Shaping a minibinder for a DsbD domain protein

A cysteine sits on a strand in the middle of this binding site, with a proline two residues along and a glycine-rich loop nearby. It belongs to the target, a thiol:disulfide interchange protein DsbD N-terminal domain-containing protein. Facing it is a minibinder of 93 residues.

The target sequence: MKTISLAVRQLWPASCLLVAMLQLSQSARAETSAWADNEGGRMRLIALPPDESGTIRAGLQIEPKPGWITYWREPGNSGIPPQVTLSSVGVSLDRMSYPIPKHIVDGKVDEVAYDASVTFPLQLTAKNPAVRELKANAFIGICKEICIPFQAELSLTLEPSAQSRPTEEAILRDADSTLPEAASSEFKVDHHELSTDMKELSLNITLPESGESAPEVIVAGPSGYVFTRQMATHRDGKSFATTLSVGKLPKGYDVHGKTWSALIIDGARAIEAPLAFE

The starting binder: MATDVIFTVDFDGRRKTVDAIVLGKLLAEPGKTNVRLIKLSEPIGLDDDDEVDSIELELPDGSIRRARVKANELYDVAGTYYLHVHVEWLPPQ

Structure prediction before any mutation:
Amino acid sequence: MKTISLAVRQLWPASCLLVAMLQLSQSARAETSAWADNEGGRMRLIALPPDESGTIRAGLQIEPKPGWITYWREPGNSGIPPQVTLSSVGVSLDRMSYPIPKHIVDGKVDEVAYDASVTFPLQLTAKNPAVRELKANAFIGICKEICIPFQAELSLTLEPSAQSRPTEEAILRDADSTLPEAASSEFKVDHHELSTDMKELSLNITLPESGESAPEVIVAGPSGYVFTRQMATHRDGKSFATTLSVGKLPKGYDVHGKTWSALIIDGARAIEAPLAFE
Amino acid sequence: MATDVIFTVDFDGRRKTVDAIVLGKLLAEPGKTNVRLIKLSEPIGLDDDDEVDSIELELPDGSIRRARVKANELYDVAGTYYLHVHVEWLPPQ
């Protein structure tokens, strides 16, 4: 009887079709945009599929070339803050997050920047969870001896499946692991005070580990102003006090009712805390 | 690296002077052709389609650098304007 031979032959064609379908699935990975490139490096958009509520985890991945830098959210006078704008209808940017930057000193210039690959986590909301396309306009500064404006429209197609995205999930998880942690009873700014002439900022900080080293302190003032020079420091175990020099401020600046931010880096741990002024 | 300047820009028969910052190394050597990115302290009335004819930088020491502009593009980044210029630096007078 000839029925057994047909079963074996059908398994062979099905195996070839399954391999071809797997290859098509890999080549049709739409949860990353194409890379945009310029002289200073490259960037792309990464996204996971929307959840049931329409929340989308995404990221702007930037790879500067060797010797090039891109900037933290408050880069100061010498840098350009990154910007992401959604152009997809019904998709909003809820939050952009910033991995712990480096304080890079180049002669007389202090930079708060990234000199290696960085991914900025993005939390998006789609009004329609069945959305299939993300488009974002990204603008960064990328600098070496010169600064280059780097603008690109980044687009990707979202798959509505529960398919695993282990590479993209790993990139986003790694980016999240390099974010400042939330302030806590063990790592916080206890007190901040700006001098009357606005030239000195005093901070009292509780650090998570006892030690003798001064932490890095980066204060973001008004938009585009960053202060990094600690003039006087004192550490007693977990207690740290510092006075930062407040550099240039906008002409006629009034700090009343404003909120600055302090990024405190102590070894591998960091917090970012608001500095509200009455 | 940045340099505070008094920035004068000539475009469409108009001349505007504002405080600005040259981003990166100054690189304003006579006879050189390069690109510069300039952060403006305030809007100057330049539209996206306007062509800048020339620029002038007054440096903190009071010295002047002049350039002919070959191409320009204006960026609005959250209300801050950045002018990207392809320039030829002129000899000092």

Every structure and every effect on binding here is computed, not measured.

At the start, the binder meets the target mostly through its strands. Its L23 and L37 lie against the target's C147, while L37, Y75 and H84 gather around the target's P149. The binder's Y82 rests on the target's I80, and its Y75 and V77 touch the target's F139. Each step makes one or two script-chosen mutations in the template, meaning the best design so far.

Step 1 is I to Y at position 21, on the binder's second strand. Compared with the template, this binder shows a predicted gain in affinity. The isoleucine only grazes the target's N77, whereas the tyrosine lies against it, so the larger ring may simply reach this loop better. Other contacts shift too. The binder's L23 trades the target's I80 for G79, its V77 picks up I80, its K39 gains a hydrogen bond to the backbone of the target's G76, and its A2 leaves the target's S78. Y21 joins the template.

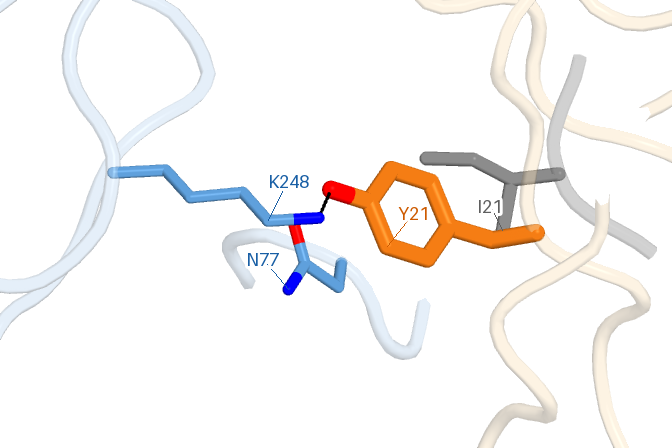
I to Y at position 21 near the target's N77 and K248, with the old side chain in gray, the new one in orange and target residues in blue. The close-ups each come from a single predicted structure, whose polar contacts are dashed; the text counts only contacts that most of the models share.

Step 2 pairs K to H at position 39, on the third strand, with H to V at position 84, on the sixth. Going by the prediction, the pair probably impairs binding. The lysine hydrogen-bonds to the target's backbone at G76 and G224, while the shorter histidine settles against N77 and bonds to that backbone instead. The valine keeps the contact with the target's P149. Lost reach at position 39 is a plausible cause, but either mutation could be responsible. Neither is kept.

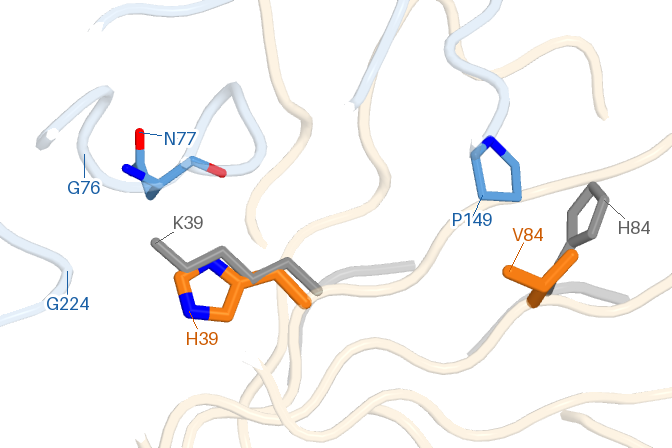
K to H at position 39 and H to V at position 84, with the target's G76, N77, P149 and G224.

Step 3 is K to H at position 25, in a binder loop. The expectation is that it leaves binding about unchanged. The lysine forms a salt bridge with the target's E145, lies against it and shares a backbone-to-backbone hydrogen bond with it. Histidine gives up only the salt bridge, which suggests that the charge pairing adds little. The template keeps K25.

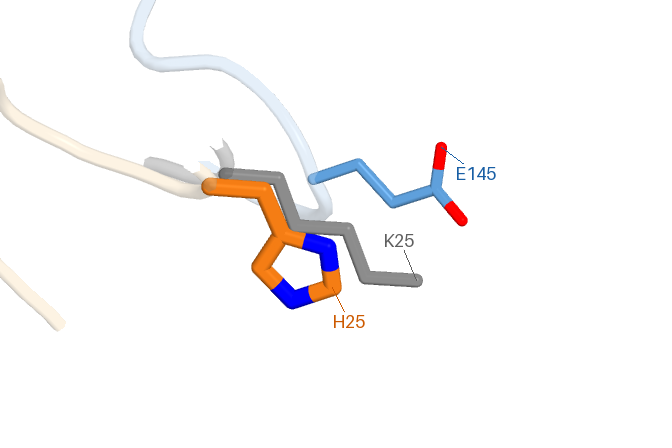
K to H at position 25, beside the target's E145.

Step 4 is K to E at position 25. With it, the modelled binder grips the target about the same. The glutamate puts a negative charge close to the target's E145, yet the packing and the backbone hydrogen bond survive. Lysine, histidine and glutamate all share those contacts, so they probably matter more here than charge does. The template stays as it is.

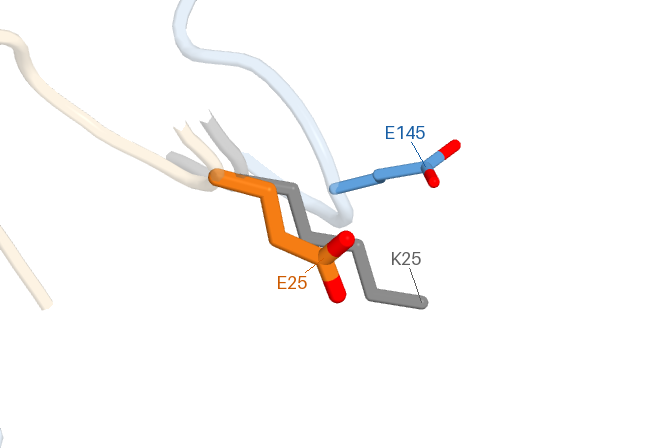
K to E at position 25, beside the target's E145.

Step 5 combines Y to K at position 82 with H to L at position 84, both on the sixth strand. In terms of predicted binding, this is a large setback. In the template, Y82 rests on the target's I80 and hydrogen-bonds to the backbone of G79, while H84 touches the target's P149. The mutant cannot be placed on the target with confidence, so its contacts are unknown. Removing two rings and bringing a charge to a nonpolar patch may be too disruptive, though the blame cannot be divided. Both mutations are dropped.

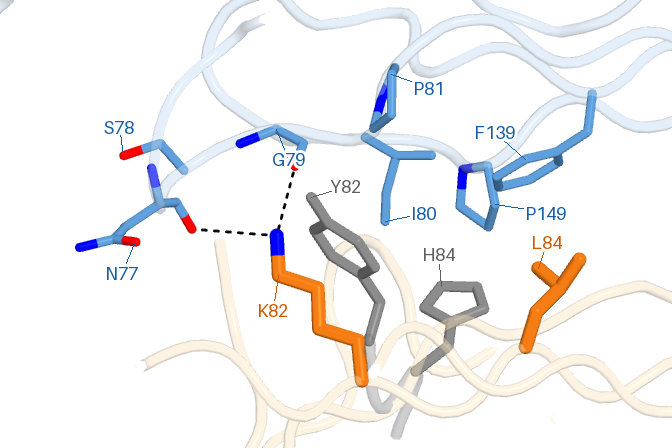
Y to K at position 82 and H to L at position 84, with the target's N77 to P81 stretch, F139 and P149.

Step 6 is R to Y at position 36, on the third strand. Relative to the template, the binder shows a loss of computed affinity. The arginine just brushes the target's I146, and the tyrosine makes no consistent contact at all. So small a difference does not explain the result. R36 stays.

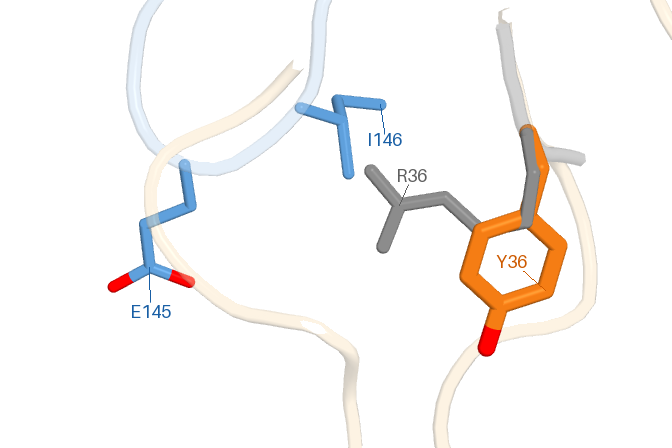
R to Y at position 36, with the target's E145 and I146.

Step 7 makes two loop mutations, L to F at position 27 and A to K at position 78. Together they probably make little difference to modelled binding. The leucine skims the target's I146, and the phenylalanine lies more fully against both E145 and I146. At position 78, the old and new side chains both hardly reach the target's Q83. Added contact evidently need not bring a gain, and the pair is set aside.

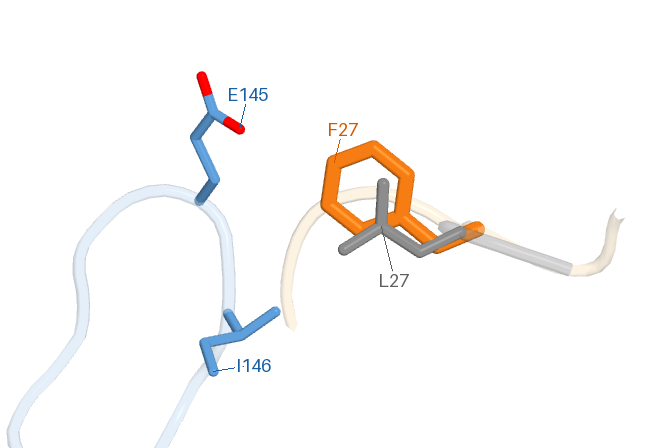
L to F at position 27, with the target's E145 and I146.

Step 8 is H to F at position 84. The prediction is that it strengthens binding. The histidine touches the target's P149, and the phenylalanine covers both P149 and its neighbor I148. Proline and isoleucine offer a hydrocarbon surface, which likely suits a larger, wholly nonpolar ring better than one with polar nitrogens to satisfy. F84 joins Y21 in the template.

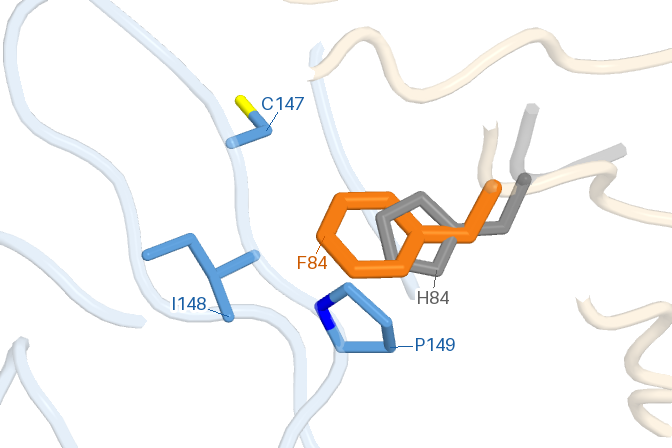
H to F at position 84, with the target's C147, I148 and P149.

Step 9 is K to R at position 39. With arginine, the binder is expected to hold the target about as well as before. In the current template, the lysine hydrogen-bonds to the target's N77 and the backbone of G76. The arginine bonds to the backbones of G76 and G224 and leans on G224. Meanwhile the binder's Y21 loses a hydrogen bond to the target's N77, and its A2 moves against that residue. This looks like an even trade between two long hydrogen bond donors, and K39 remains.

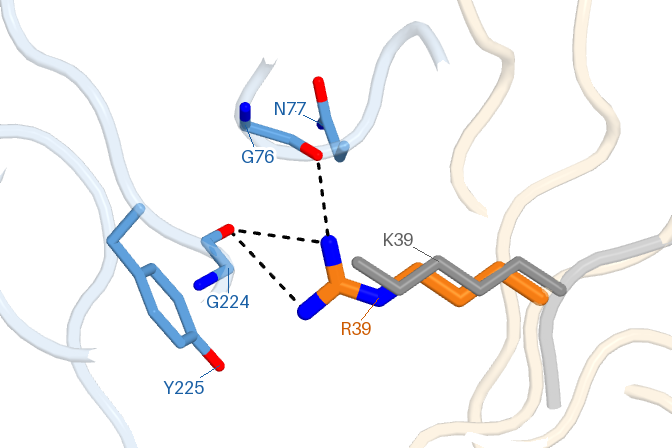
K to R at position 39, with the target's G76, N77, G224 and Y225.

Step 10 is Y to Q at position 82. For predicted binding, it is a long way backward from the template. The tyrosine lays its ring on the target's I80 and hydrogen-bonds to the backbone of G79. Glutamine loses that bond and scarcely reaches I80. The surroundings rearrange as well: the binder's L23 slips from the target's G79 to I80, and its K39 lets go of the target's N77. New contacts from the binder's A2 and A78 do not make up for it. The tyrosine appears to be an anchor, and its removal could have been enough to sink step 5. Y82 stays.

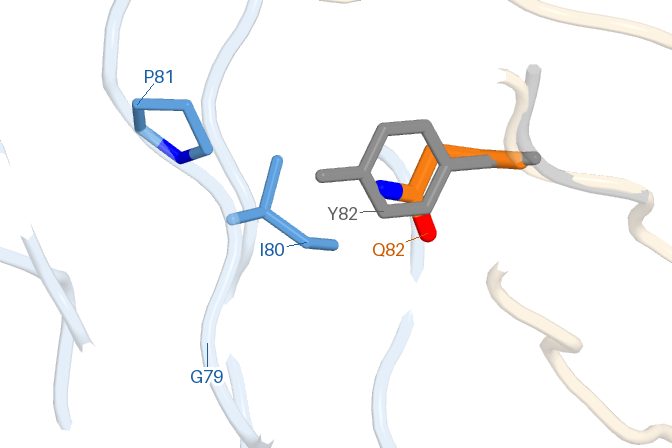
Y to Q at position 82, with the target's G79, I80 and P81.

Step 11 is L to I at position 23, on the second strand. Next to the template, this binder shows essentially no change in predicted affinity. Both isomers sit against the target's S78, G79 and C147, so the spot seems to tolerate either branching pattern. As in step 9, the target's N77 gains a contact with the binder's A2 and loses its hydrogen bond with Y21. The template keeps L23.

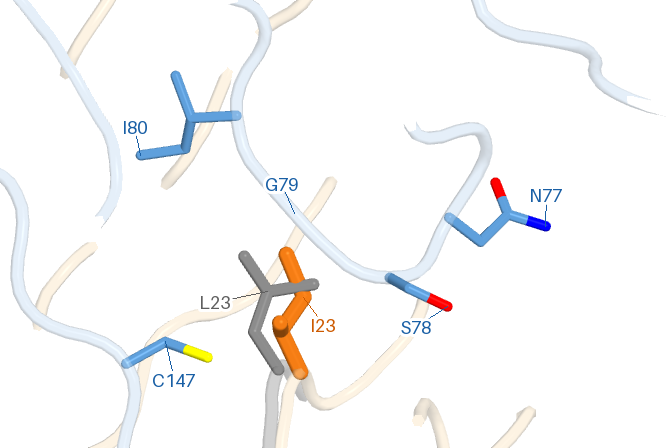
L to I at position 23, with the target's N77, S78, G79, I80 and C147.

Step 12 is A to K at position 78, this time alone. It probably has no real effect on computed binding. The lysine now lies along the target's Q83, which the alanine only grazes, but the binder's neighboring V77 loses touch with the target's I80. The two changes may cancel, or both may be minor. The mutation is not carried forward.

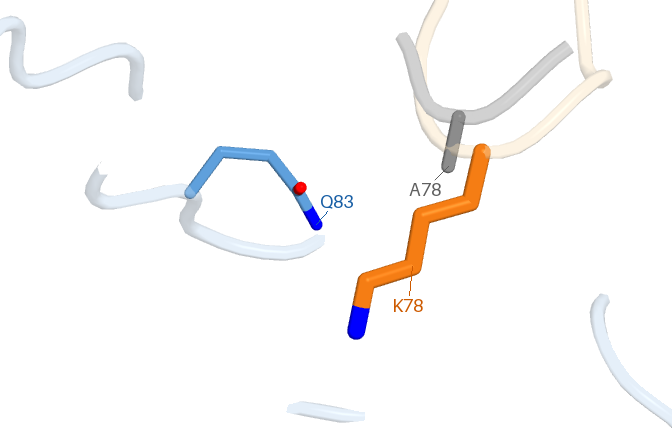
A to K at position 78, beside the target's Q83.

Step 13 is A to T at position 78. The expectation is that binding stays about where it is. The small, polar threonine makes glancing contact with the target's Q83, as alanine does, and also with S223. Such light touches seem to count for little, and A78 remains.

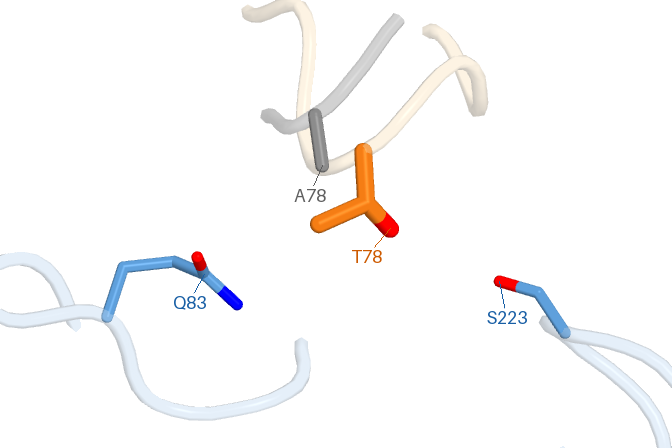
A to T at position 78, with the target's Q83 and S223.

Step 14 is A to L at position 78. With leucine, the modelled grip on the target is about the same. The longer side chain turns a faint contact with the target's Q83 into proper packing. Charged, polar and nonpolar replacements have now all matched alanine, which suggests that this loop position bears little load. The template is unchanged.

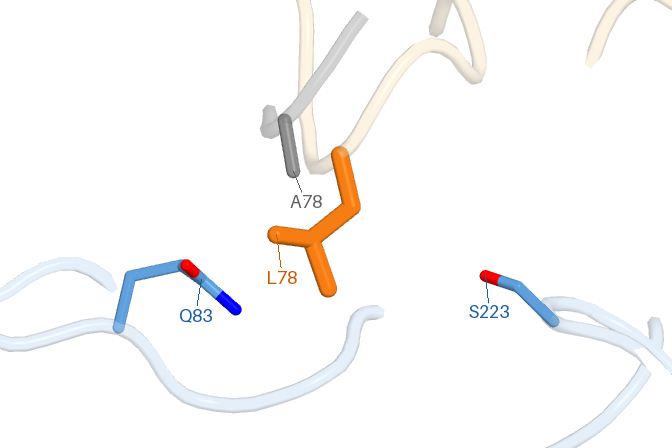
A to L at position 78, with the target's Q83 and S223.

Step 15 combines R to K at position 14, on the second strand, with L to M at position 37, on the third. In terms of predicted binding, the pair is an improvement over the template. Neither residue at position 14 has a lasting contact with the target. The methionine touches the same target residues as the leucine, namely I80, C147 and P149, and the binder's L23 regains the target's I80. A flexible, unbranched side chain may fit this nonpolar cluster more snugly, but neither mutation is tested alone, so the credit goes to the pair. Both are kept.

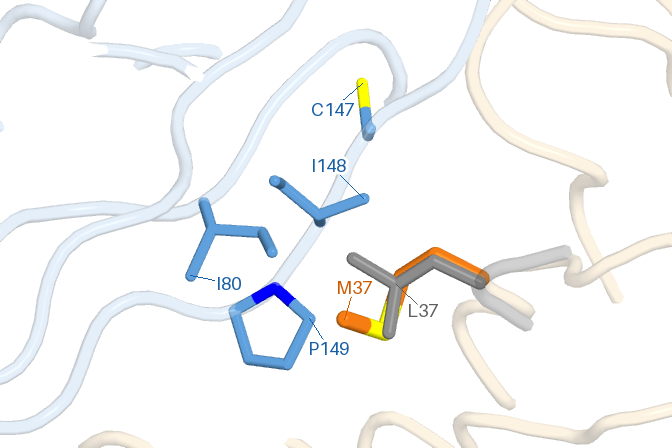
L to M at position 37, with the target's I80, C147, I148 and P149.

The best design overall carries K14, Y21, M37 and F84. It is predicted to bind far better than the starting binder, and its interface is modelled with confidence.

Its sequence: MATDVIFTVDFDGKRKTVDAYVLGKLLAEPGKTNVRMIKLSEPIGLDDDDEVDSIELELPDGSIRRARVKANELYDVAGTYYLFVHVEWLPPQ

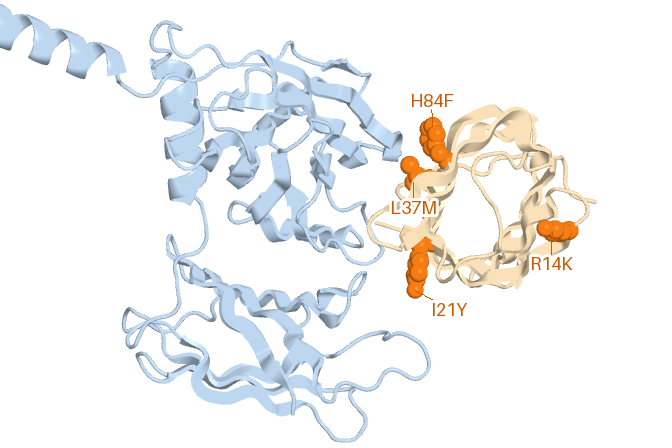
The whole final complex, with the target in pale blue, the binder in pale orange and the side chains that differ from the start as orange spheres.

The predictions favor a binder that covers the target's nonpolar patch of I80, F139, C147, I148 and P149. That means leucine or isoleucine at binder position 23, phenylalanine at 84 and a nonpolar chain at 37, where methionine does well in company with K14. The binder's Y75 and V77 complete the cover, though neither is varied. The strongest preference is for tyrosine at 82, which both packs and hydrogen-bonds to the target's backbone.

Around the target's G76 and N77, the predictions favor side chains with reach and a polar tip: lysine or arginine at binder position 39, and tyrosine at 21. In the final model, that tyrosine hydrogen-bonds to the target's N77 and K248, and K248 also forms a salt bridge with the binder's D4. Binder loop positions 25 and 78 accept varied chemistry without gain. The changes to avoid are giving up the tyrosine at 82, putting tyrosine in place of R36, and shortening positions 39 and 84 together.